The most distinctive residue at this site is a glutamate on one of the target's strands, held by three light-chain side chains of the starting antibody Fv. The target is a carboxypeptidase regulatory-like domain-containing protein from Bacteroidota, possibly just one domain of it.

Target: MMNKYAVIFLVTLLPLFSCKKIEGEGGRSTIVGKVFMSDKSGNNQGEYFIPDYDVFIIYGEENDIYDEDMKTNFDGSFEFKNLREGTYTIYSYSEVSTNPSGLEPVFKTVTIGKKETVDIGTIEVSK

Starting Fv: VH: QVQLQQSGTELVMPGASVKMSCKASGYTFTDAYIHWVKQRPGQGLEWIGSINPGNLDISHNEKFKGKATLTVDESSSTAYMQLSSLTSEDSAVYFCSRTGLLFPAMQYWGQGTSVTVSS VL: DIVLTQSPAILSVSPGERVSFSCRASQNVHQSLHWYQQRTNESPRLIIKYASLKISGIPSRFSGSGSGTDFTLSINSVESEDIADYYCQQSHSDPFTFGGGTKLELK

A model of the two together, with the target as the first chain:
Amino acid sequence: MMNKYAVIFLVTLLPLFSCKKIEGEGGRSTIVGKVFMSDKSGNNQGEYFIPDYDVFIIYGEENDIYDEDMKTNFDGSFEFKNLREGTYTIYSYSEVSTNPSGLEPVFKTVTIGKKETVDIGTIEVSK
Amino acid sequence: QVQLQQSGTELVMPGASVKMSCKASGYTFTDAYIHWVKQRPGQGLEWIGSINPGNLDISHNEKFKGKATLTVDESSSTAYMQLSSLTSEDSAVYFCSRTGLLFPAMQYWGQGTSVTVSS
Amino acid sequence: DIVLTQSPAILSVSPGERVSFSCRASQNVHQSLHWYQQRTNESPRLIIKYASLKISGIPSRFSGSGSGTDFTLSINSVESEDIADYYCQQSHSDPFTFGGGTKLELK
Repeated sequence: MMNKYAVIFLVTLLPLFSCKKIEGEGGRSTIVGKVFMSDKSGNNQGEYFIPDYDVFIIYGEENDIYDEDMKTNFDGSFEFKNLREGTYTIYSYSEVSTNPSGLEPVFKTVTIGKKETVDIGTIEVSK
Repeated sequence: QVQLQQSGTELVMPGASVKMSCKASGYTFTDAYIHWVKQRPGQGLEWIGSINPGNLDISHNEKFKGKATLTVDESSSTAYMQLSSLTSEDSAVYFCSRTGLLFPAMQYWGQGTSVTVSS
Repeated sequence: DIVLTQSPAILSVSPGERVSFSCRASQNVHQSLHWYQQRTNESPRLIIKYASLKISGIPSRFSGSGSGTDFTLSINSVESEDIADYYCQQSHSDPFTFGGGTKLELK
């Protein structure tokens, strides 16, 4: 007398068809650019490509917080390597005196293909 | 998930004060700003001010300085706004909202507290 | 204070039409401009941040553009659930300010 306790498992596949974000590391594409500072703060006014400055990347368009960060090189340049194709949002910060955070982001959005290097140009920030 | 739960409807007399609450959950209370926004019919939305529970910094819209007092209680993850010297112009819905330090856009809102100042 | 002027005050469109909302700032706000939807008796809902950045859970038919002083919110095919008031708001300078709103209604 076997099998009085058969258990039927029902597996739904509905969650498996949710949209997945394809952006991120694991590809062969690269985003490059520079950060340019317009410094109007007090005694050290000037305009220059700023070294050692934070740059942030969002994989896609919809996140509330960055996925990776880096600092600019001595010439103000930055590079996010090994990216899959898709849309990316790059930002850095201006300093402002009049809002609660003291910071104001400056965004650039770019769509990249496979195996390419895309130069997004200059992110212009100020203080 | 981030939630902001506001205190209930207030019916108050002119000249009185009212203190409303905004209880936060689903995040670390001291890692974000709490903002307060007034809405009257026909006048749209007005920013009242913000408080950083982490360092207690307060910013006010100058229009509401002396009218609105912003405080927090970290142990209960609750922000408060007190309105003083109430007049009929203070009859409105008052929202709390949360912004992060990185993106000060108001993504999370409480359900609103309705204040009616009776004559 | 930075004044945000929304126009028109009322948009009347048929379902499926493209609609655009205008917001003009009295001073340069860079990209620090956000769009909110508010249905009757509800809290405002963030739909676009920083002029053009999308919000998780917001339908893809919503998009934003602009920088500096001139900003546009677009719905590329209006649906009945989109009936609401729409507000722009700047976070460039204290005090934060809102536009006067645009009411979207169906013909």

That glutamate is Glu104, hydrogen-bonded to L:His30, L:Ser32 and L:His92. H: and L: mark the binder's heavy and light chains, each numbered sequentially, and unprefixed residues belong to the target. All structures and outcomes here are computed, not measured. Each step mutates the parent, meaning the best design so far.

## Step 1: Along CDR-H3

With H:Thr99→Ser/H:Leu101→Lys/H:Phe103→Met, predicted binding comes out about equal to the parent's, so the parent stays. H:99 has no steady contact either way, and H:101 only grazes Ser101. H:Phe103 lies against Ile58, Asp64, Tyr91, Pro105 and Phe107, of which methionine keeps Tyr91 and Phe107. Covering those two rings may be enough.

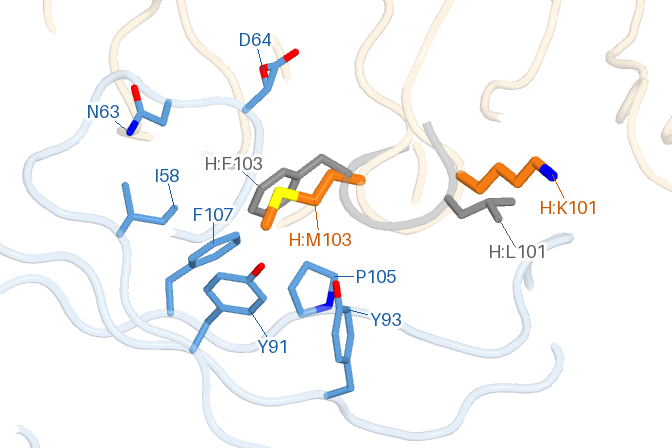
H:Phe103→Met and H:Leu101→Lys near Tyr91, Pro105 and Phe107, with old side chains gray, new ones orange and target residues blue. Only one of the repeated predictions is pictured each time, with dashes for its possible hydrogen bonds; the text follows the consensus of the predictions, so the two can differ.

## Step 2: Valine in CDR-L2

Set against the parent, L:Tyr50→Val is predicted to bind less well. The tyrosine rests on Pro105 and Phe107, whereas the mutant cannot be placed reliably. A short, branched side chain probably cannot cover that surface.

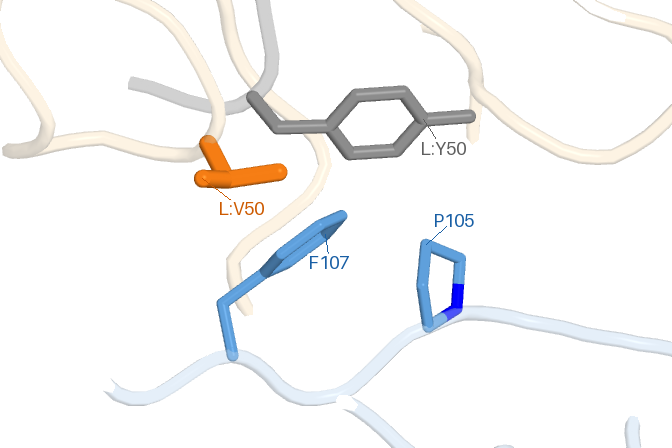
L:Tyr50→Val beside Pro105 and Phe107.

## Step 3: Three loops together

H:Leu101→Arg/L:Tyr50→Lys/L:Phe96→Gly is expected to leave the binder much less able to bind. No dependable model of the complex emerges. H:Leu101 was marginal, but two rings disappear: L:Tyr50 from Pro105 and Phe107, and L:Phe96, in CDR-L3, from Pro100. Either loss could matter.

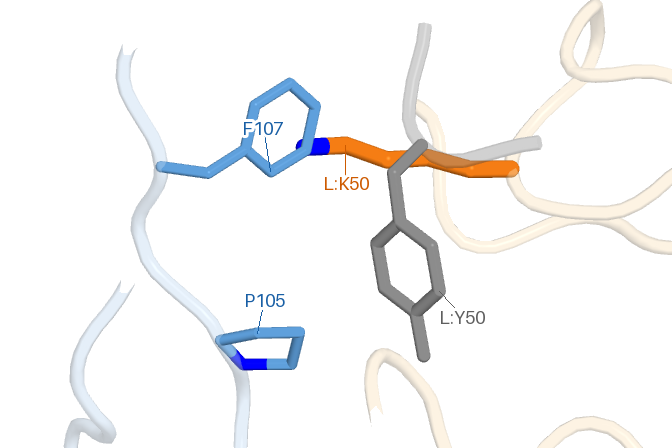
L:Tyr50→Lys beside Pro105 and Phe107.

## Step 4: Leucine in CDR-L2

With L:Tyr50→Leu, modelled binding is weaker than the parent's. Leucine still reaches Pro105 and Phe107, and H:Leu102 picks up Phe56, but L:Gln31 loses its hydrogen bond to the Phe107 backbone. Hydrophobicity alone seems insufficient, and the flat ring may help seat neighboring residues.

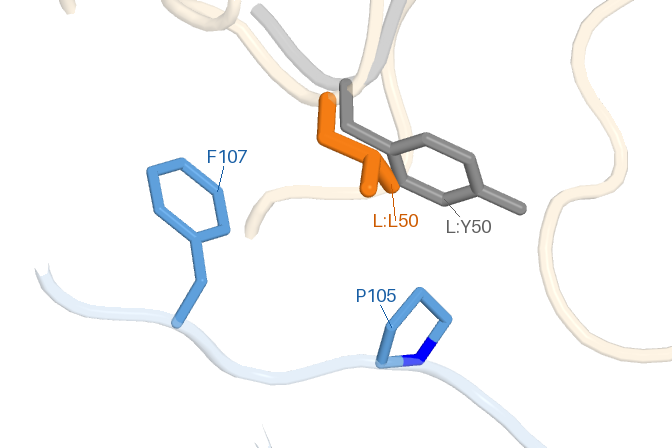
L:Tyr50→Leu against Pro105 and Phe107.

## Step 5: Methionine in CDR-H3

H:Leu102→Met is indistinguishable from the parent in predicted binding and is not kept. Leucine brushes Tyr93 and Pro105, while methionine settles against Tyr93. The closer contact brings no evident benefit.

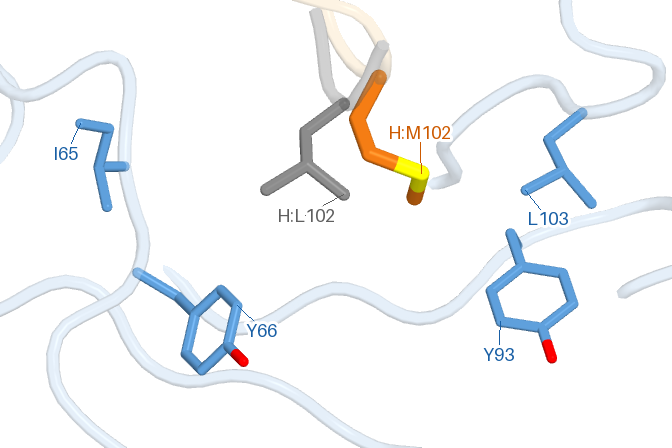
H:Leu102→Met near Tyr93 and Leu103.

## Step 6: Light-chain amides

L:Lys54→Asn/L:Ser56→Gln/L:Ser93→Asn is expected to leave the binder less able to bind. In CDR-L2, L:Lys54 lies along Glu61, which asparagine scarcely reaches. L:Gln56 and L:Asn93 fit closer to Glu62 and Thr98 than the serines did, but L:His30 loses its hydrogen bond to Glu104. Removing a positive charge beside an acidic loop may contribute, though nothing isolates it.

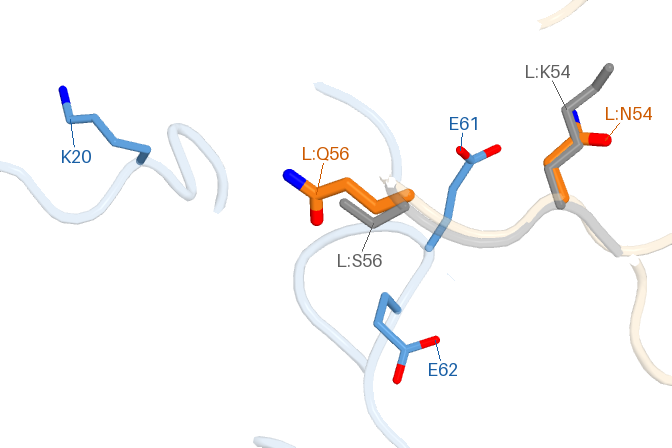
L:Lys54→Asn and L:Ser56→Gln near Glu61 and Glu62, with the old binder laid onto the new pose.

## Step 7: Three light-chain serines

With L:Ser32→Val/L:Ser91→Arg/L:Ser93→Tyr, computed binding comes out weaker. Valine, in CDR-L1, touches Glu104 but cannot replace the serine's hydrogen bond. L:Arg91 only skims Asn99, as before, and L:Tyr93 leans on Thr98.

The binder also shifts. The H:Gly100 backbone bonds to Asp64 and H:Leu102 meets Tyr91, while L:His30 leaves Glu104 and L:Gln31 loses its bond to Phe107. Depriving the carboxylate of polar partners is a plausible cost.

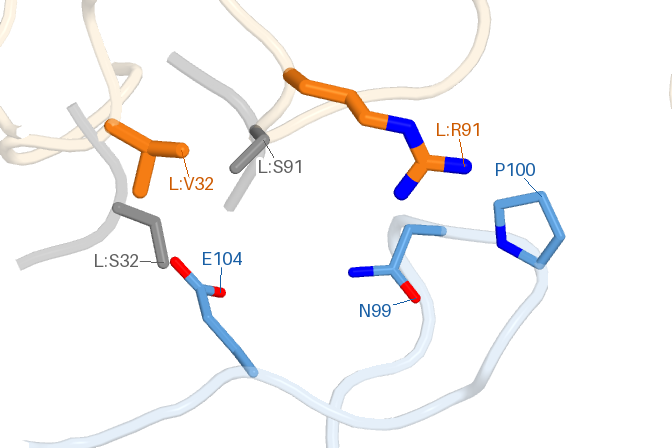
L:Ser32→Val and L:Ser91→Arg near Asn99, Pro100 and Glu104.

## Step 8: The CDR-H3 proline

Compared with the parent, H:Pro104→Leu is predicted to bind far better, and it becomes the new parent. Proline makes no steady contact, whereas leucine reaches Asn99 in a target loop. It probably fills unused space, and removing proline's backbone constraint may also help CDR-H3 settle.

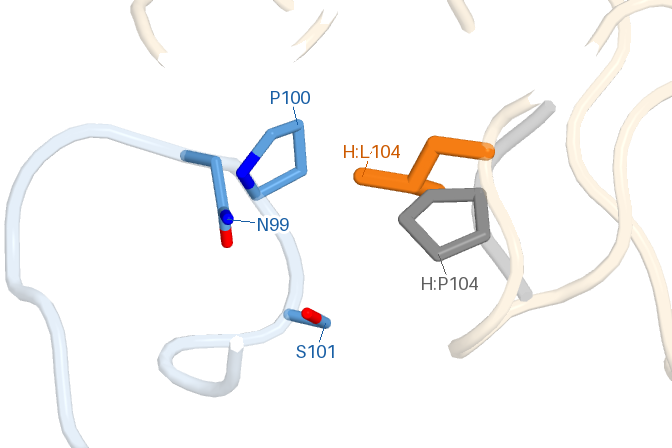
H:Pro104→Leu beside Asn99, Pro100 and Ser101.

## Step 9: Around Phe107

H:Phe103→Tyr/L:Tyr50→Arg/L:Leu53→Phe is expected to leave the binder far less able to bind. All three original residues touch Phe107, and the mutant has no trustworthy pose. Adding a hydroxyl, a charge and extra bulk may disrupt this largely nonpolar cluster. Blame cannot be divided, although losing L:Tyr50 was already unfavorable alone.

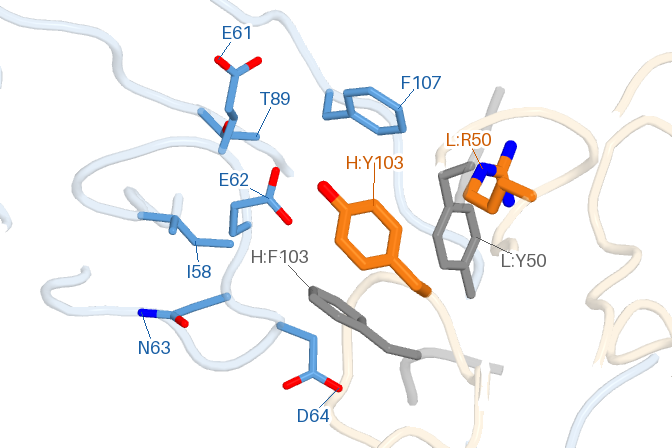
H:Phe103→Tyr and L:Tyr50→Arg near Ile58, Asp64 and Phe107.

## Step 10: The CDR-L3 aspartate

With L:Asp94→Leu, predicted binding is about level with the parent's, and the parent stands. The backbone-to-backbone hydrogen bond with Thr98 survives, as it needs no particular side chain. Leucine adds contact with Pro100 while L:His92 loses its packing against Glu104, and these may cancel.

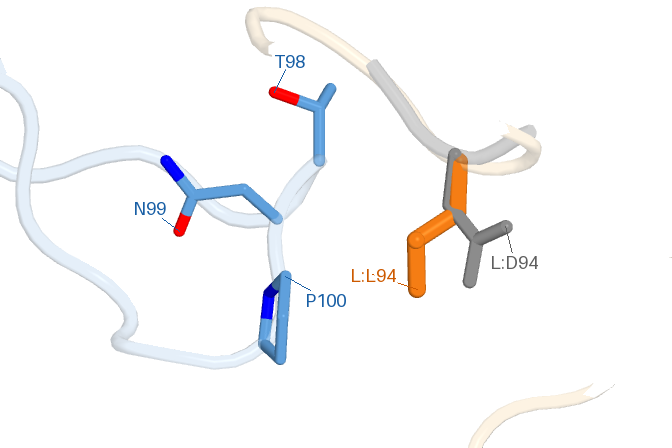
L:Asp94→Leu beside Thr98 and Pro100.

## Step 11: The CDR-L3 histidine

Against the parent, L:His92→Arg is predicted to be greatly inferior. Histidine hydrogen-bonds to Glu104 and lies against it. Arginine forms a salt bridge there, touches Val96 and keeps the backbone bond to Thr98, yet L:His30 loses its hold on Glu104 entirely. The longer side chain may crowd its neighbor, so complementary charge does not guarantee a better fit.

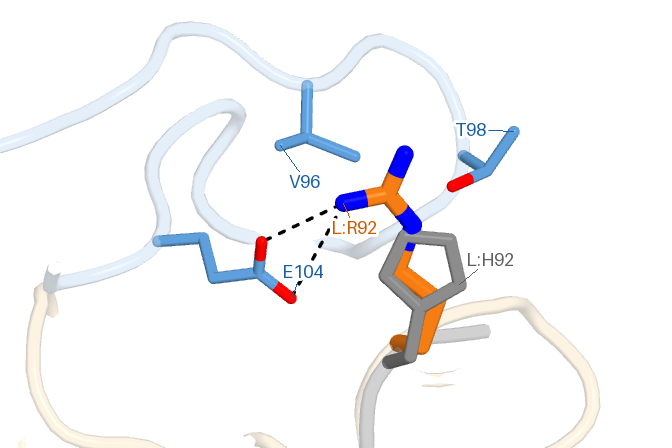
L:His92→Arg among Val96, Thr98 and Glu104.

## Step 12: CDR-L2 and CDR-L3 together

L:Ile55→Glu/L:Asp94→Leu is expected to leave the binder better able to bind, and both mutations carry forward. L:Leu94 again keeps the Thr98 bond and meets Pro100. L:Ile55 grazed Glu62, while the glutamate has no steady partner. L:Leu53 gains Thr89, and L:Lys54 stops lying along Glu61.

Since L:Asp94→Leu alone was neutral, L:Glu55 seems to matter, by itself or in combination. The contacts don't explain why.

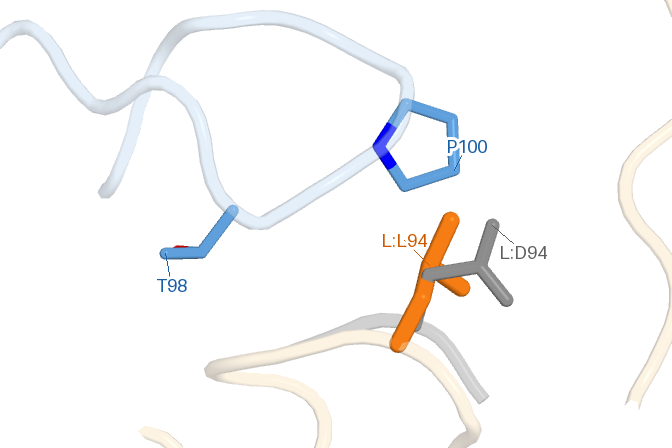
L:Asp94→Leu next to Thr98 and Pro100.

## Step 13: Both CDR3 loops

With H:Leu102→Arg/H:Gln107→Glu/L:Ser93→Arg, modelled binding comes out stronger, making this the parent. H:Arg102 lies against Tyr93 and Leu103, as leucine did in the preceding parent. H:107 gives up a faint contact with Asp64, and L:Arg93 sits closer to Thr98 than serine did.

The arginines may suit this acidic target, but neither shows a salt bridge and no mutation can be credited alone. L:His30 loses its hydrogen bond to Glu104, so that bond appears dispensable.

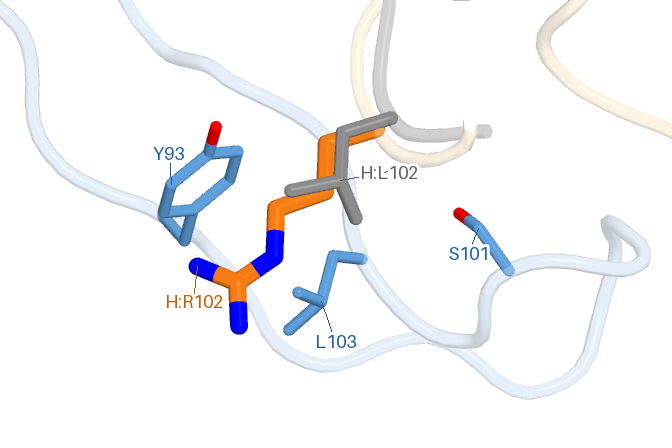
H:Leu102→Arg beside Tyr93 and Leu103.

## Step 14: CDR-L1 and CDR-L2 together

Measured against the parent only in the model, L:Ser32→Phe/L:Leu53→Arg binds far worse and is dropped. No convincing pose is found. Phenylalanine replaces a small hydrogen-bond donor to Glu104, and arginine puts a charge where leucine covered Thr89 and Phe107. Either could be responsible.

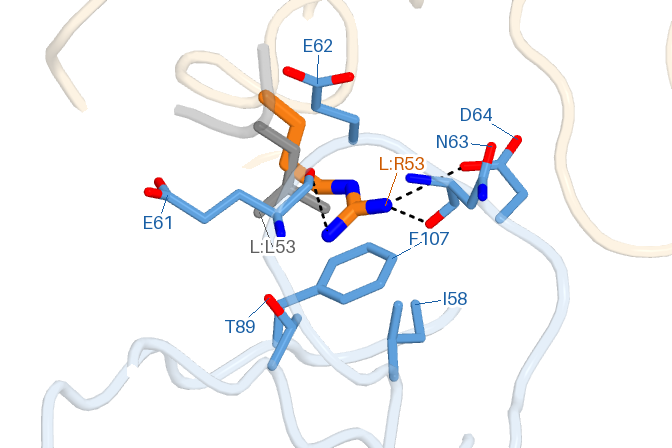
L:Leu53→Arg near Thr89 and Phe107.

## What the target wants

The best design comes from step 13 and is predicted to bind far better than the start, with a confidently modelled interface. It carries H:Leu102→Arg/H:Pro104→Leu/H:Gln107→Glu/L:Ile55→Glu/L:Ser93→Arg/L:Asp94→Leu.

Final Fv: VH: QVQLQQSGTELVMPGASVKMSCKASGYTFTDAYIHWVKQRPGQGLEWIGSINPGNLDISHNEKFKGKATLTVDESSSTAYMQLSSLTSEDSAVYFCSRTGLRFLAMEYWGQGTSVTVSS VL: DIVLTQSPAILSVSPGERVSFSCRASQNVHQSLHWYQQRTNESPRLIIKYASLKESGIPSRFSGSGSGTDFTLSINSVESEDIADYYCQQSHRLPFTFGGGTKLELK

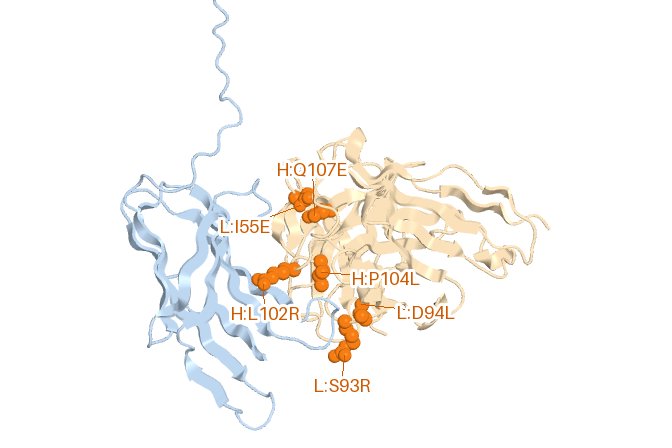
The final complex, with the target pale blue, the binder pale orange and side chains that differ from the start as orange spheres.

The predictions favor a largely nonpolar cover over Tyr91, Pro105 and Phe107: tyrosine at L:50, leucine at L:53 and phenylalanine at H:103, where methionine may also serve. L:Gln31 adds a hydrogen bond to the Phe107 backbone. At Glu104 they favor compact polar partners, L:Ser32 and L:His92.

On the Thr98–Pro100 loop, leucine at H:104 gives the clearest predicted gain. H:Tyr33, L:Leu94 and L:Phe96 surround Pro100, while the L:92 and L:94 backbones bond to Thr98. At the acidic loop, L:Lys49 and L:Lys54 form salt bridges with Asp64 and Glu61, although L:Glu55 is tolerated near Asp64 despite their like charges. H:102 accepts leucine, methionine or arginine.

The predictions argue against replacing the ring at L:50 or putting arginine at L:92. Less certainly, since those mutations came in groups, they disfavor nonpolar residues at L:32, larger ones at L:53, and stripping away L:Lys54 or L:Phe96.